# A nanobody against thioredoxin, substitution by substitution

Our target was a thioredoxin from Flavobacteriales, a member of a family known for thiol-disulfide exchange.

Here is the target sequence, which may be one domain of the protein: METNKKNQLQILDFWAPKCRACENLGLFLDQLREKYGDAFELIKINAREYEEERLKFRVMNVPTLIFLKDGDLVFRNVGFDNDIKQVIENEIMNHLPR

And here is the nanobody we started with: QVQLQESGGGLVQAGGSLRLSCAASGYTFSISYMGWYRQAPGKEREFVAAITKSGRTDYADSVKGRFTISRDNAKNTVYLQMNSLKPEDTAVYYCAADNLYDDEPGYWGQGTQVTVSS

The predicted pose of the binder on its target:
């Protein structure tokens, strides 16, 4: 029997103040959060404050987007523009609970 | 603003060693994360190694055990000691530093060529 309740997709959004691409990615992720509800956990990480997390995930530049499924990295994207929006949304859909 | 100046590249035989240096100048207070990337012809730029201001390090699997990154915080300089070099290490090596204080992407050096002959 399957359990139907476990949100194990975490999306880490590494950002910094005064970063236009970070702001645009953040707004896009907020829209996806409204569209998909509790299907994923969105964790926004101020890169200026979290050196250990930046090293762990090799985050040199912002924005950097990391998807974790059950703690395992399954997707990574550096930067943000309109060309990557569909890729991000497709990746979320690939990990939706059924 | 930060400027990165690389040195130490060159031609070396397989099995040999090189040491790259990258000195940062300018608003270096903002730099907490420095590292090295490389790009071989026809390939995407790839992560090589990084070091934090506190001295924590990370390496790509392909260089672990052969390359050592180190940092002199007083000089805002990072070093990459490359031992047991292989032809597949041939690339332009770029120093990189984080940029968390303006709208520009992170800082990059001009690149230094490393060529490993068989």
């Amino acid at each position: 029997m399957e359990t139907n309740k476990k949100n194990q997709l975490q999306i880490l959004d590494f950002w910094a103040p005064k970063c236009r691409a970070c702001e645009n990615l953040g707004l896009f992720l907020d829209q996806l959060r409204e569209k998909y509800g509790d299907a994923f956990e969105l964790i926004k990480i101020n890169a200026r404050e979290y050196e250990e997390e930046r090293l762990k995930f090799r985050v040199m530049n912002v924005p950097t987007l990391i998807f974790l499924k059950d703690g395992d990295l399954v997707f990574r994207n550096v930067g943000f523009d309109n060309d990557i929006k569909q890729v991000i949304e497709n990746e979320i859909m690939n990990h939706l609970p059924r | 603003q930060v400027q990165l100046q690389e040195s130490g590249g060159g031609l070396v035989q397989a099995g040999g060693s090189l040491r790259l240096s990258c000195a940062a100048s300018g608003y270096t207070f903002s730099i907490s994360y420095m590292g090295w990337y490389r790009q071989a012809p026809g390939k995407e730029r790839e992560f090589v190694a990084a070091i934090t201001k506190s001295g924590r390090t990370d390496y790509a699997d392909s260089v672990k055990g052969r390359f050592t990154i180190s940092r002199d915080n007083a000089k805002n300089t990072v070093y990459l000691q490359m031992n047991s070099l292989k032809p597949e290490d041939t690339a332009v090596y770029y120093c990189a530093a984080d940029n968390l204080y303006d709208d520009e992407p992170g800082y990059w050096g001009q690149g230094t060529q490393v060529t490993v002959s068989s």

Numbering runs sequentially along each chain, with no antibody scheme. The site combined a helical face, carrying target E51, E52, R54 and L55, with the loops on either side, which supplied A47, R48, R58, V59, M60, N61 and V62. The target stretch from A16 to A21 lay alongside. So the binder faced hydrophobic side chains interspersed with charges of both signs.

Every structure you will meet was predicted, and every outcome was calculated from its interface rather than measured. Each variant was built on the best design up to that point, which I'll call the parent.

## D98→E

Let's begin in the binder's CDR3 loop, where D98 formed a salt bridge with target R54. Lengthening it to glutamate left computed binding about the same. E98 kept the bridge and reached target M60, and binder N99 gained a backbone hydrogen bond to M60, while binder Y33 lost contact with R54. These changes brought no clear benefit, so the starting design remained the parent.

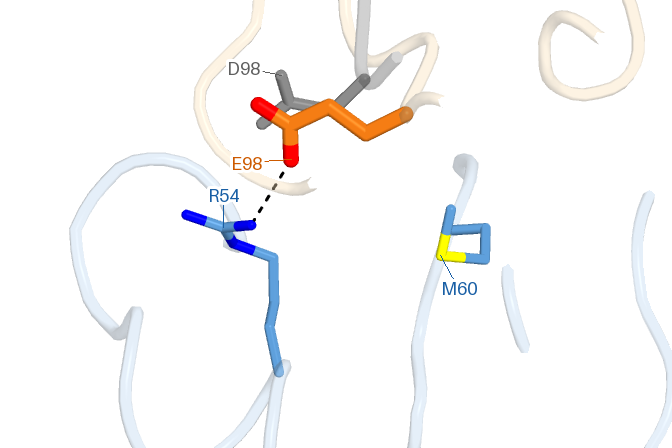
D98→E beside target R54 and M60, with the old side chain in gray, the new one in orange and target residues in blue. Dashes in these pictures mark polar contacts in a single prediction; the discussion ignores those that don't recur across predictions.

## Y59→K

In CDR2, binder Y59 used its backbone to hydrogen-bond with target R58. With lysine there, predicted affinity was essentially unchanged, and the parent stood. K59 only grazed R58, suggesting that neither the ring nor that hydrogen bond had contributed much.

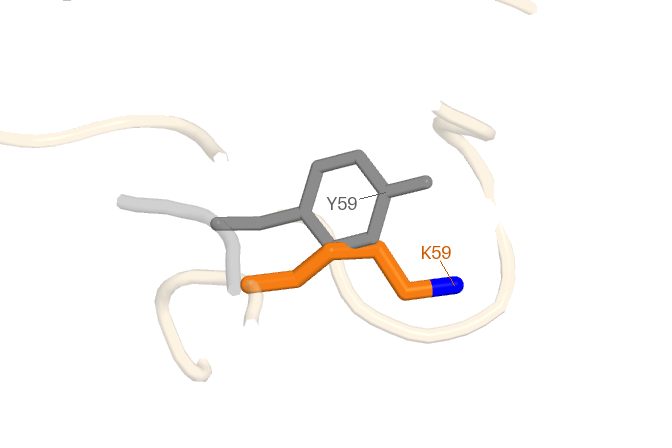
A close view of Y59→K on the binder.

## R56→M

Binder R56 made a salt bridge with target E52 and rested against L55. When it became methionine, computed binding went up sharply. M56 lay against target E51 and E52, binder T52 gained a hydrogen bond to E51, and binder W108 met target M60. Charged residues have hydrocarbon stems too, and a flexible nonpolar chain may have covered these better than arginine did. This variant became the parent.

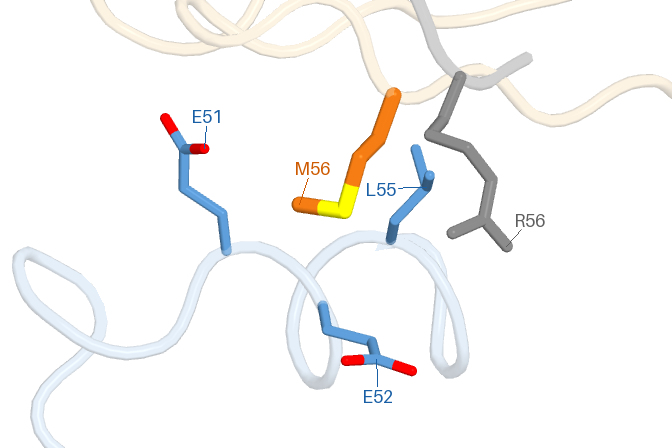
R56→M with target E51, E52 and L55.

## D58→W

Binder D58 touched target L55 and paired its charge with target R58. Tryptophan in its place was strongly disfavored by the calculation, and D58 stayed. The model could not place this binder reliably, so I have no new contacts to describe. The large ring may simply have lacked room.

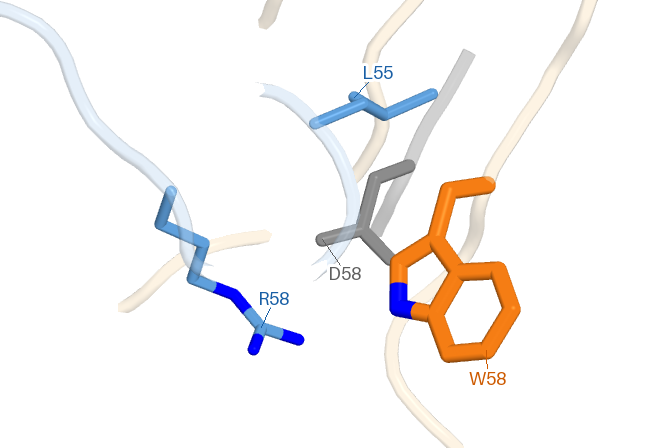
D58→W with target L55 and R58.

## T52→I

Binder T52 hydrogen-bonded to target E51 and sat against both E51 and L55. Changing it to isoleucine gave higher predicted affinity. I52 contacted target E51, E52 and L55. Binder S32 picked up a hydrogen bond to E51, although binder S54 and M56 lost their contacts with that residue. A larger nonpolar group probably suited this face of the helix. I52 joined M56 in the parent.

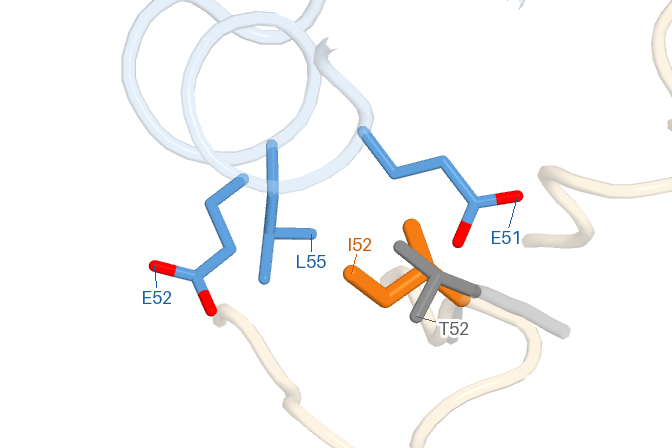
T52→I with target E51, E52 and L55.

## L100→I

Back in CDR3, binder L100 nestled among target A16, A47, R48, R54 and V62, with a hydrogen bond from its backbone to R48. Its isomer, isoleucine, made the design far less likely to bind, by the model. Both the A16 contact and the hydrogen bond disappeared. Isoleucine branches closer to the backbone, which may have kept the loop from seating properly. Leucine was retained.

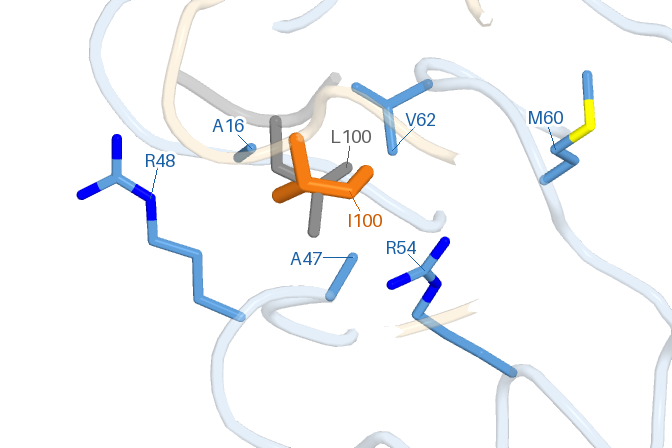
L100→I among target A16, A47, R48, R54, M60 and V62.

## L100→V

Now take the same leucine, in the same cluster of target residues, and make it valine. Computed binding went down steeply. V100 touched only target R48 and lacked the backbone hydrogen bond, while binder Y33 and D103 also lost contacts. Valine shares isoleucine's early branch and is shorter, so both shape and reach probably mattered. The parent kept L100.

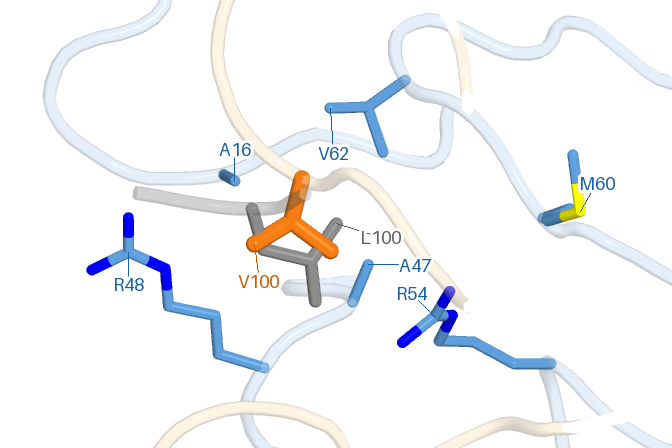
L100→V among target A16, A47, R48, R54, M60 and V62.

## D58→A

Here binder D58, which contacted target L55 and bridged to target R58, was trimmed to alanine. Predicted affinity was lower, and the substitution was dropped. A58 still touched L55, but the salt bridge was gone, as was binder Y33's contact with L55. The position seemed to prefer a compact side chain with a polar tip.

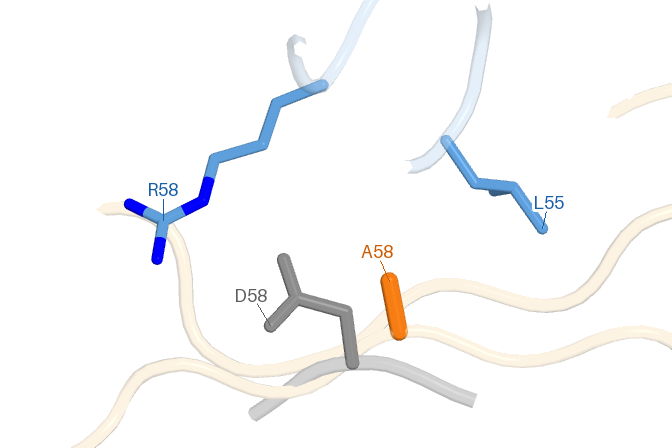
D58→A with target L55 and R58.

## T57→S, D58→N and D98→E

This variant combined three substitutions. Binder T57 only brushed target L55, D58 contacted L55 and bridged to target R58, and D98 bridged to target R54 while touching M60. With serine, asparagine and glutamate in those respective places, computed binding went up, and all three entered the parent.

S57 remained peripheral. N58 hydrogen-bonded to target R58 and to the backbone of L55, and E98 kept the R54 salt bridge. Target M60 gained a contact with binder Y37 and a backbone hydrogen bond with binder N99, though binder S32 and Y33 let go of R54. An amide can both donate and accept hydrogen bonds, which makes N58 a plausible contributor. Still, we cannot credit any one substitution, and D98→E alone had been neutral in an earlier parent.

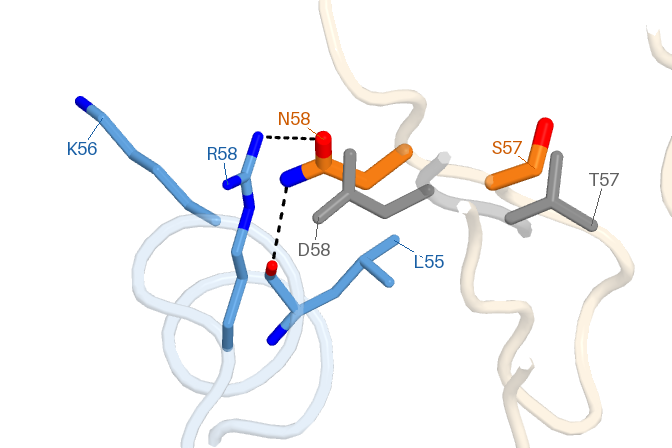
D58→N and T57→S with target L55, K56 and R58.

## G35→F

Binder G35, in CDR1, had no consistent contact with the target. Replacing it with phenylalanine was heavily disfavored by the calculation. The ring reached target M60, but binder Y33 and Y37 both lost that residue, and Y33 traded target R58 for E51 and R54. The added bulk apparently displaced neighbors that had held the methionine. Glycine stayed.

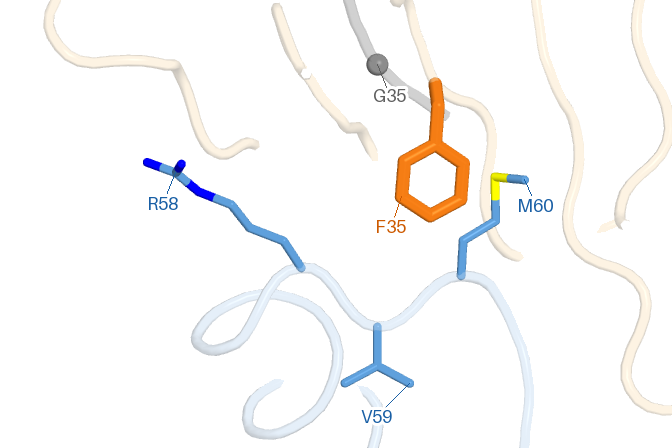
G35→F with target R58, V59 and M60.

## Y33→Q

What about binder Y33 itself, which lay against target L55, R58 and M60? With glutamine, the design was about as likely to bind, by the model. Q33 kept L55 and M60 and hydrogen-bonded to the backbone of target V59. That may have offset losses elsewhere, including binder N58's hydrogen bond to target R58. The parent kept its tyrosine.

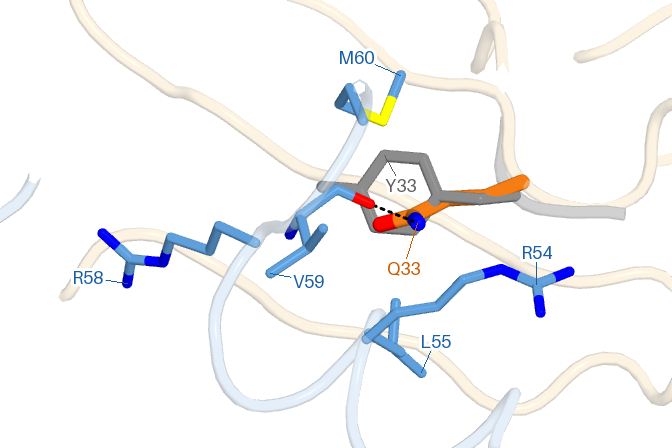
Y33→Q with target R54, L55, R58, V59 and M60.

## P105→T

Binder P105 made only glancing contact with target N61. Threonine left computed binding roughly level and was not carried forward. T105 was just as marginal, and elsewhere binder Y33 and Y101 gained contacts while Y37, N99 and L100 lost some. The loop did not seem to depend on proline's rigidity.

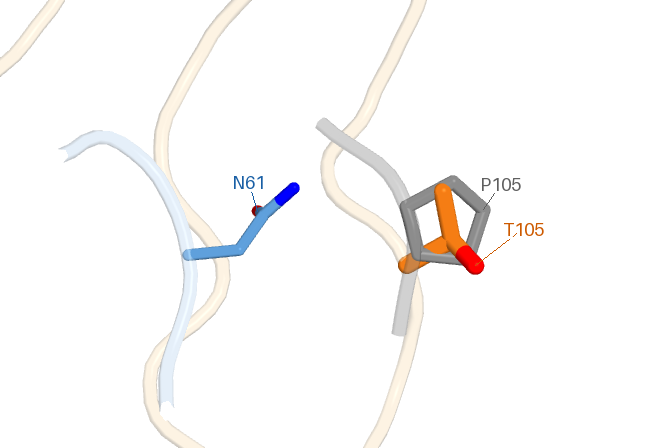
P105→T with target N61.

## D103→G

In this parent, binder D103 touched target A21 and P63 and shared a backbone hydrogen bond with V62. Cutting it back to glycine made little difference to predicted affinity, so the parent stood. G103 merely skimmed target C19 and V62. Contacts that looked substantial had apparently added little overall.

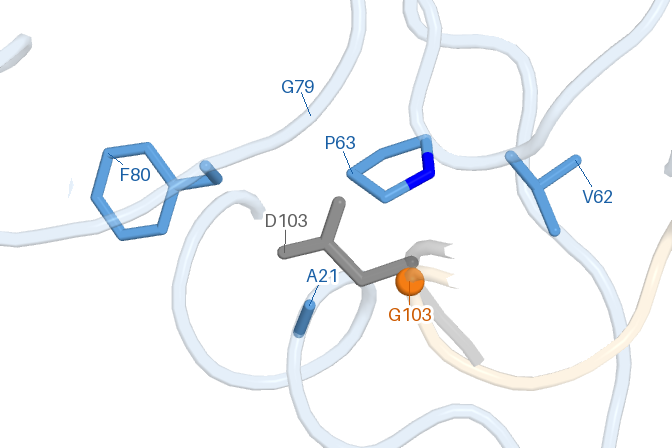
D103→G with target A21, V62, P63, G79 and F80.

## G35→F, S57→T and L100→F

Here phenylalanines replaced binder G35, which had no steady partner, and L100, which contacted target A47, R48, R54, N61 and V62. Binder S57, at the edge of target L55, returned to threonine. Computed binding fell a long way, and none of these was kept.

F100 retained those neighbors and added target A16, but lacked the hydrogen bond to R48. T57 stayed peripheral. F35 met target V59 and M60 while binder Y33 again lost R58 and M60. Since G35→F had been so costly alone, we cannot tell what L100→F contributed.

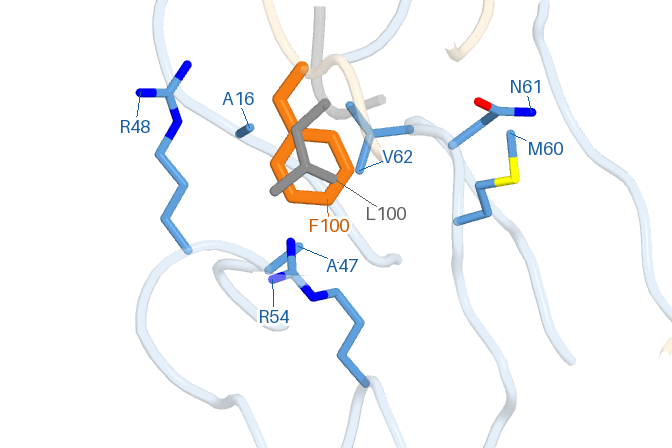
L100→F among target A16, A47, R48, R54, M60, N61 and V62.

## I52→Y

Binder I52 lay across target E51, E52 and L55. With tyrosine there, predicted affinity was far lower, and isoleucine stayed. No dependable arrangement of the complex emerged, so contacts cannot explain the result. My inference is that a spot with room for threonine or isoleucine could not take a long, rigid ring.

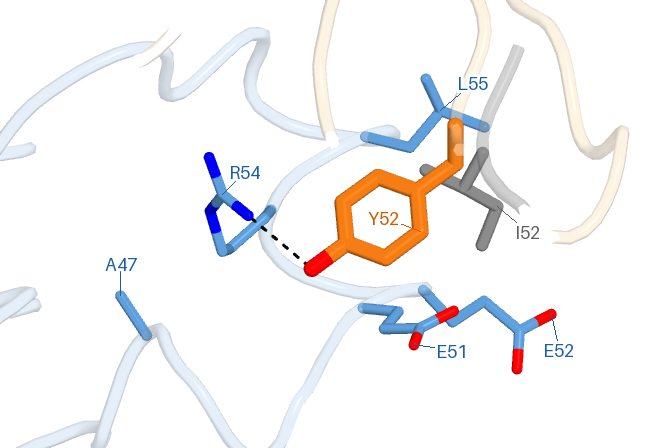
I52→Y with target A47, E51, E52, R54 and L55.

## A97→D

Binder A97 scarcely reached target M60. Aspartate made the design much less likely to bind, by the model, and was discarded. D97 hardly touched the target either, but binder E98 lost target M60, L100 lost target N61, and N58 lost its hydrogen bond to target R58. Other contacts appeared, so these shifts explain the drop poorly. A charge may have been hard to accommodate at the base of CDR3.

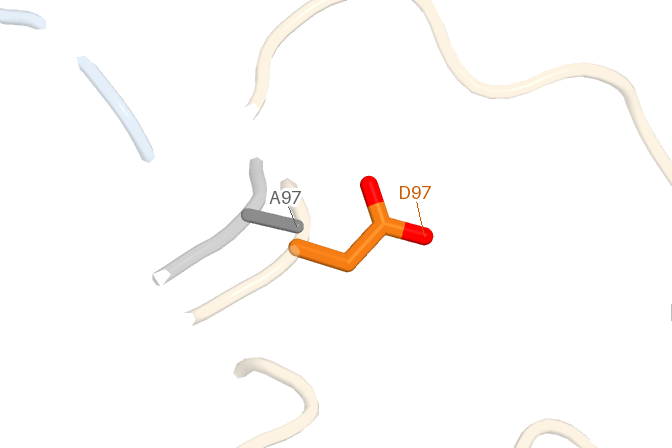
A close view of A97→D on the binder.

## G35→F, L100→F and P105→T

This variant put phenylalanine at binder G35, which stood clear of the target, and at L100, in its cluster around target R48. It also put threonine at P105, on the fringe of target N61. The calculation strongly disfavored the combination, leaving the parent in place.

F35 again contacted target V59 and M60 as binder Y33 lost R58 and M60. F100 reached target A16 but lost N61 and the R48 hydrogen bond, and T105 stayed marginal. G35→F could account for the drop, though the effects were not separated.

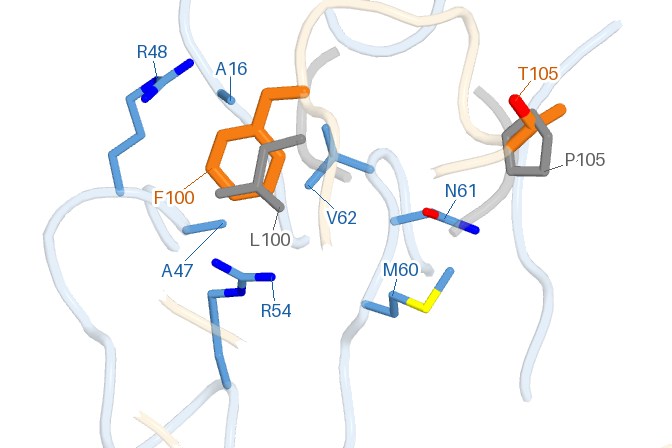
L100→F and P105→T with target A16, A47, R48, R54, M60, N61 and V62.

## S32→Y

Binder S32 hydrogen-bonded to target E51. When it became tyrosine, computed binding went down. Y32 leaned on E51 without that bond, and the hydrogen bonds from binder N58 to target R58 and from binder N99 to target M60 also vanished. Despite new contacts through binder Y33 and Y101, a hydroxyl close to the backbone seemed the better fit, and serine stayed.

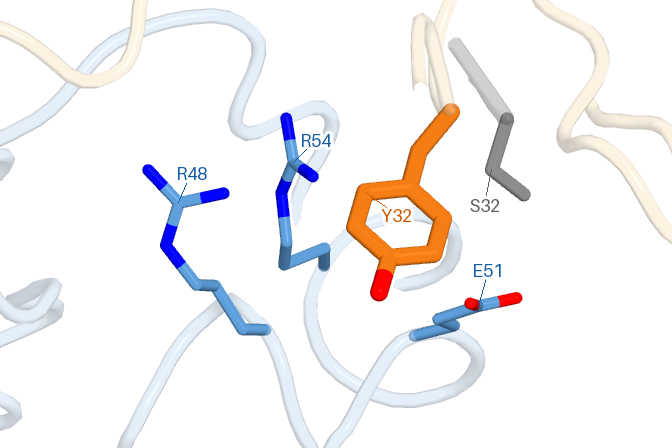
S32→Y with target R48, E51 and R54.

## A97→S

Binder A97, with its faint contact to target M60, was also changed to serine. Predicted affinity was about the same, and the parent was retained. S97 stayed equally peripheral, with no contacts changing elsewhere. Set beside aspartate, this suggested that the position tolerated small, uncharged side chains.

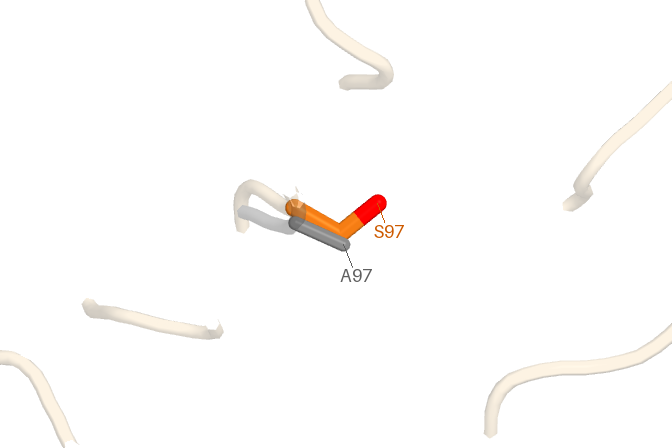
A close view of A97→S on the binder.

## T52→I, R56→M, T57→S, D58→N and D98→E together

The best design carried these five substitutions. Its predicted affinity was far higher than that of the starting nanobody, and its interface was modelled with confidence.

Here is its sequence: QVQLQESGGGLVQAGGSLRLSCAASGYTFSISYMGWYRQAPGKEREFVAAIIKSGMSNYADSVKGRFTISRDNAKNTVYLQMNSLKPEDTAVYYCAAENLYDDEPGYWGQGTQVTVSS

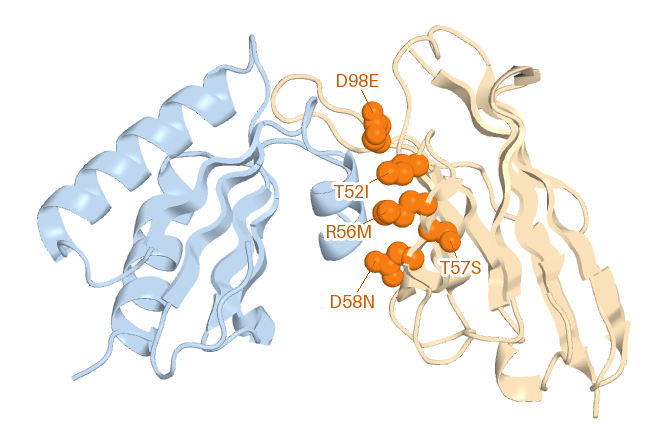
The whole final complex, with the target in pale blue, the binder in pale orange and side chains that differ from the start as orange spheres.

So what did this target want from a binder? Along the target helix bearing E51, E52 and L55, the predictions favored medium-sized nonpolar side chains, I52 and M56, with R56→M giving the largest single gain. Beside them, they favored compact polar groups: binder S32 facing target E51, and N58 facing target L55 and R58, although N58 arrived only in combination.

In CDR3, the predictions favored leucine at binder position 100, with its backbone hydrogen-bonded to target R48, and accepted either acidic residue at 98 opposite target R54. Target M60 was surrounded by binder Y33, Y37, A96, E98 and W108 and paired with the backbone of N99, an arrangement for which G35 seemed to leave room. Binder positions 33, 59, 103 and 105 tolerated the substitutions tried.

As for what to avoid, the calculation disfavored aromatic bulk at binder positions 32, 35, 52 and 58, alanine at 58, isoleucine or valine at 100, and aspartate at 97. It tended to favor side chains that fitted the available space and preserved their neighbors' contacts. Whether that produces real binding is a question for experiment.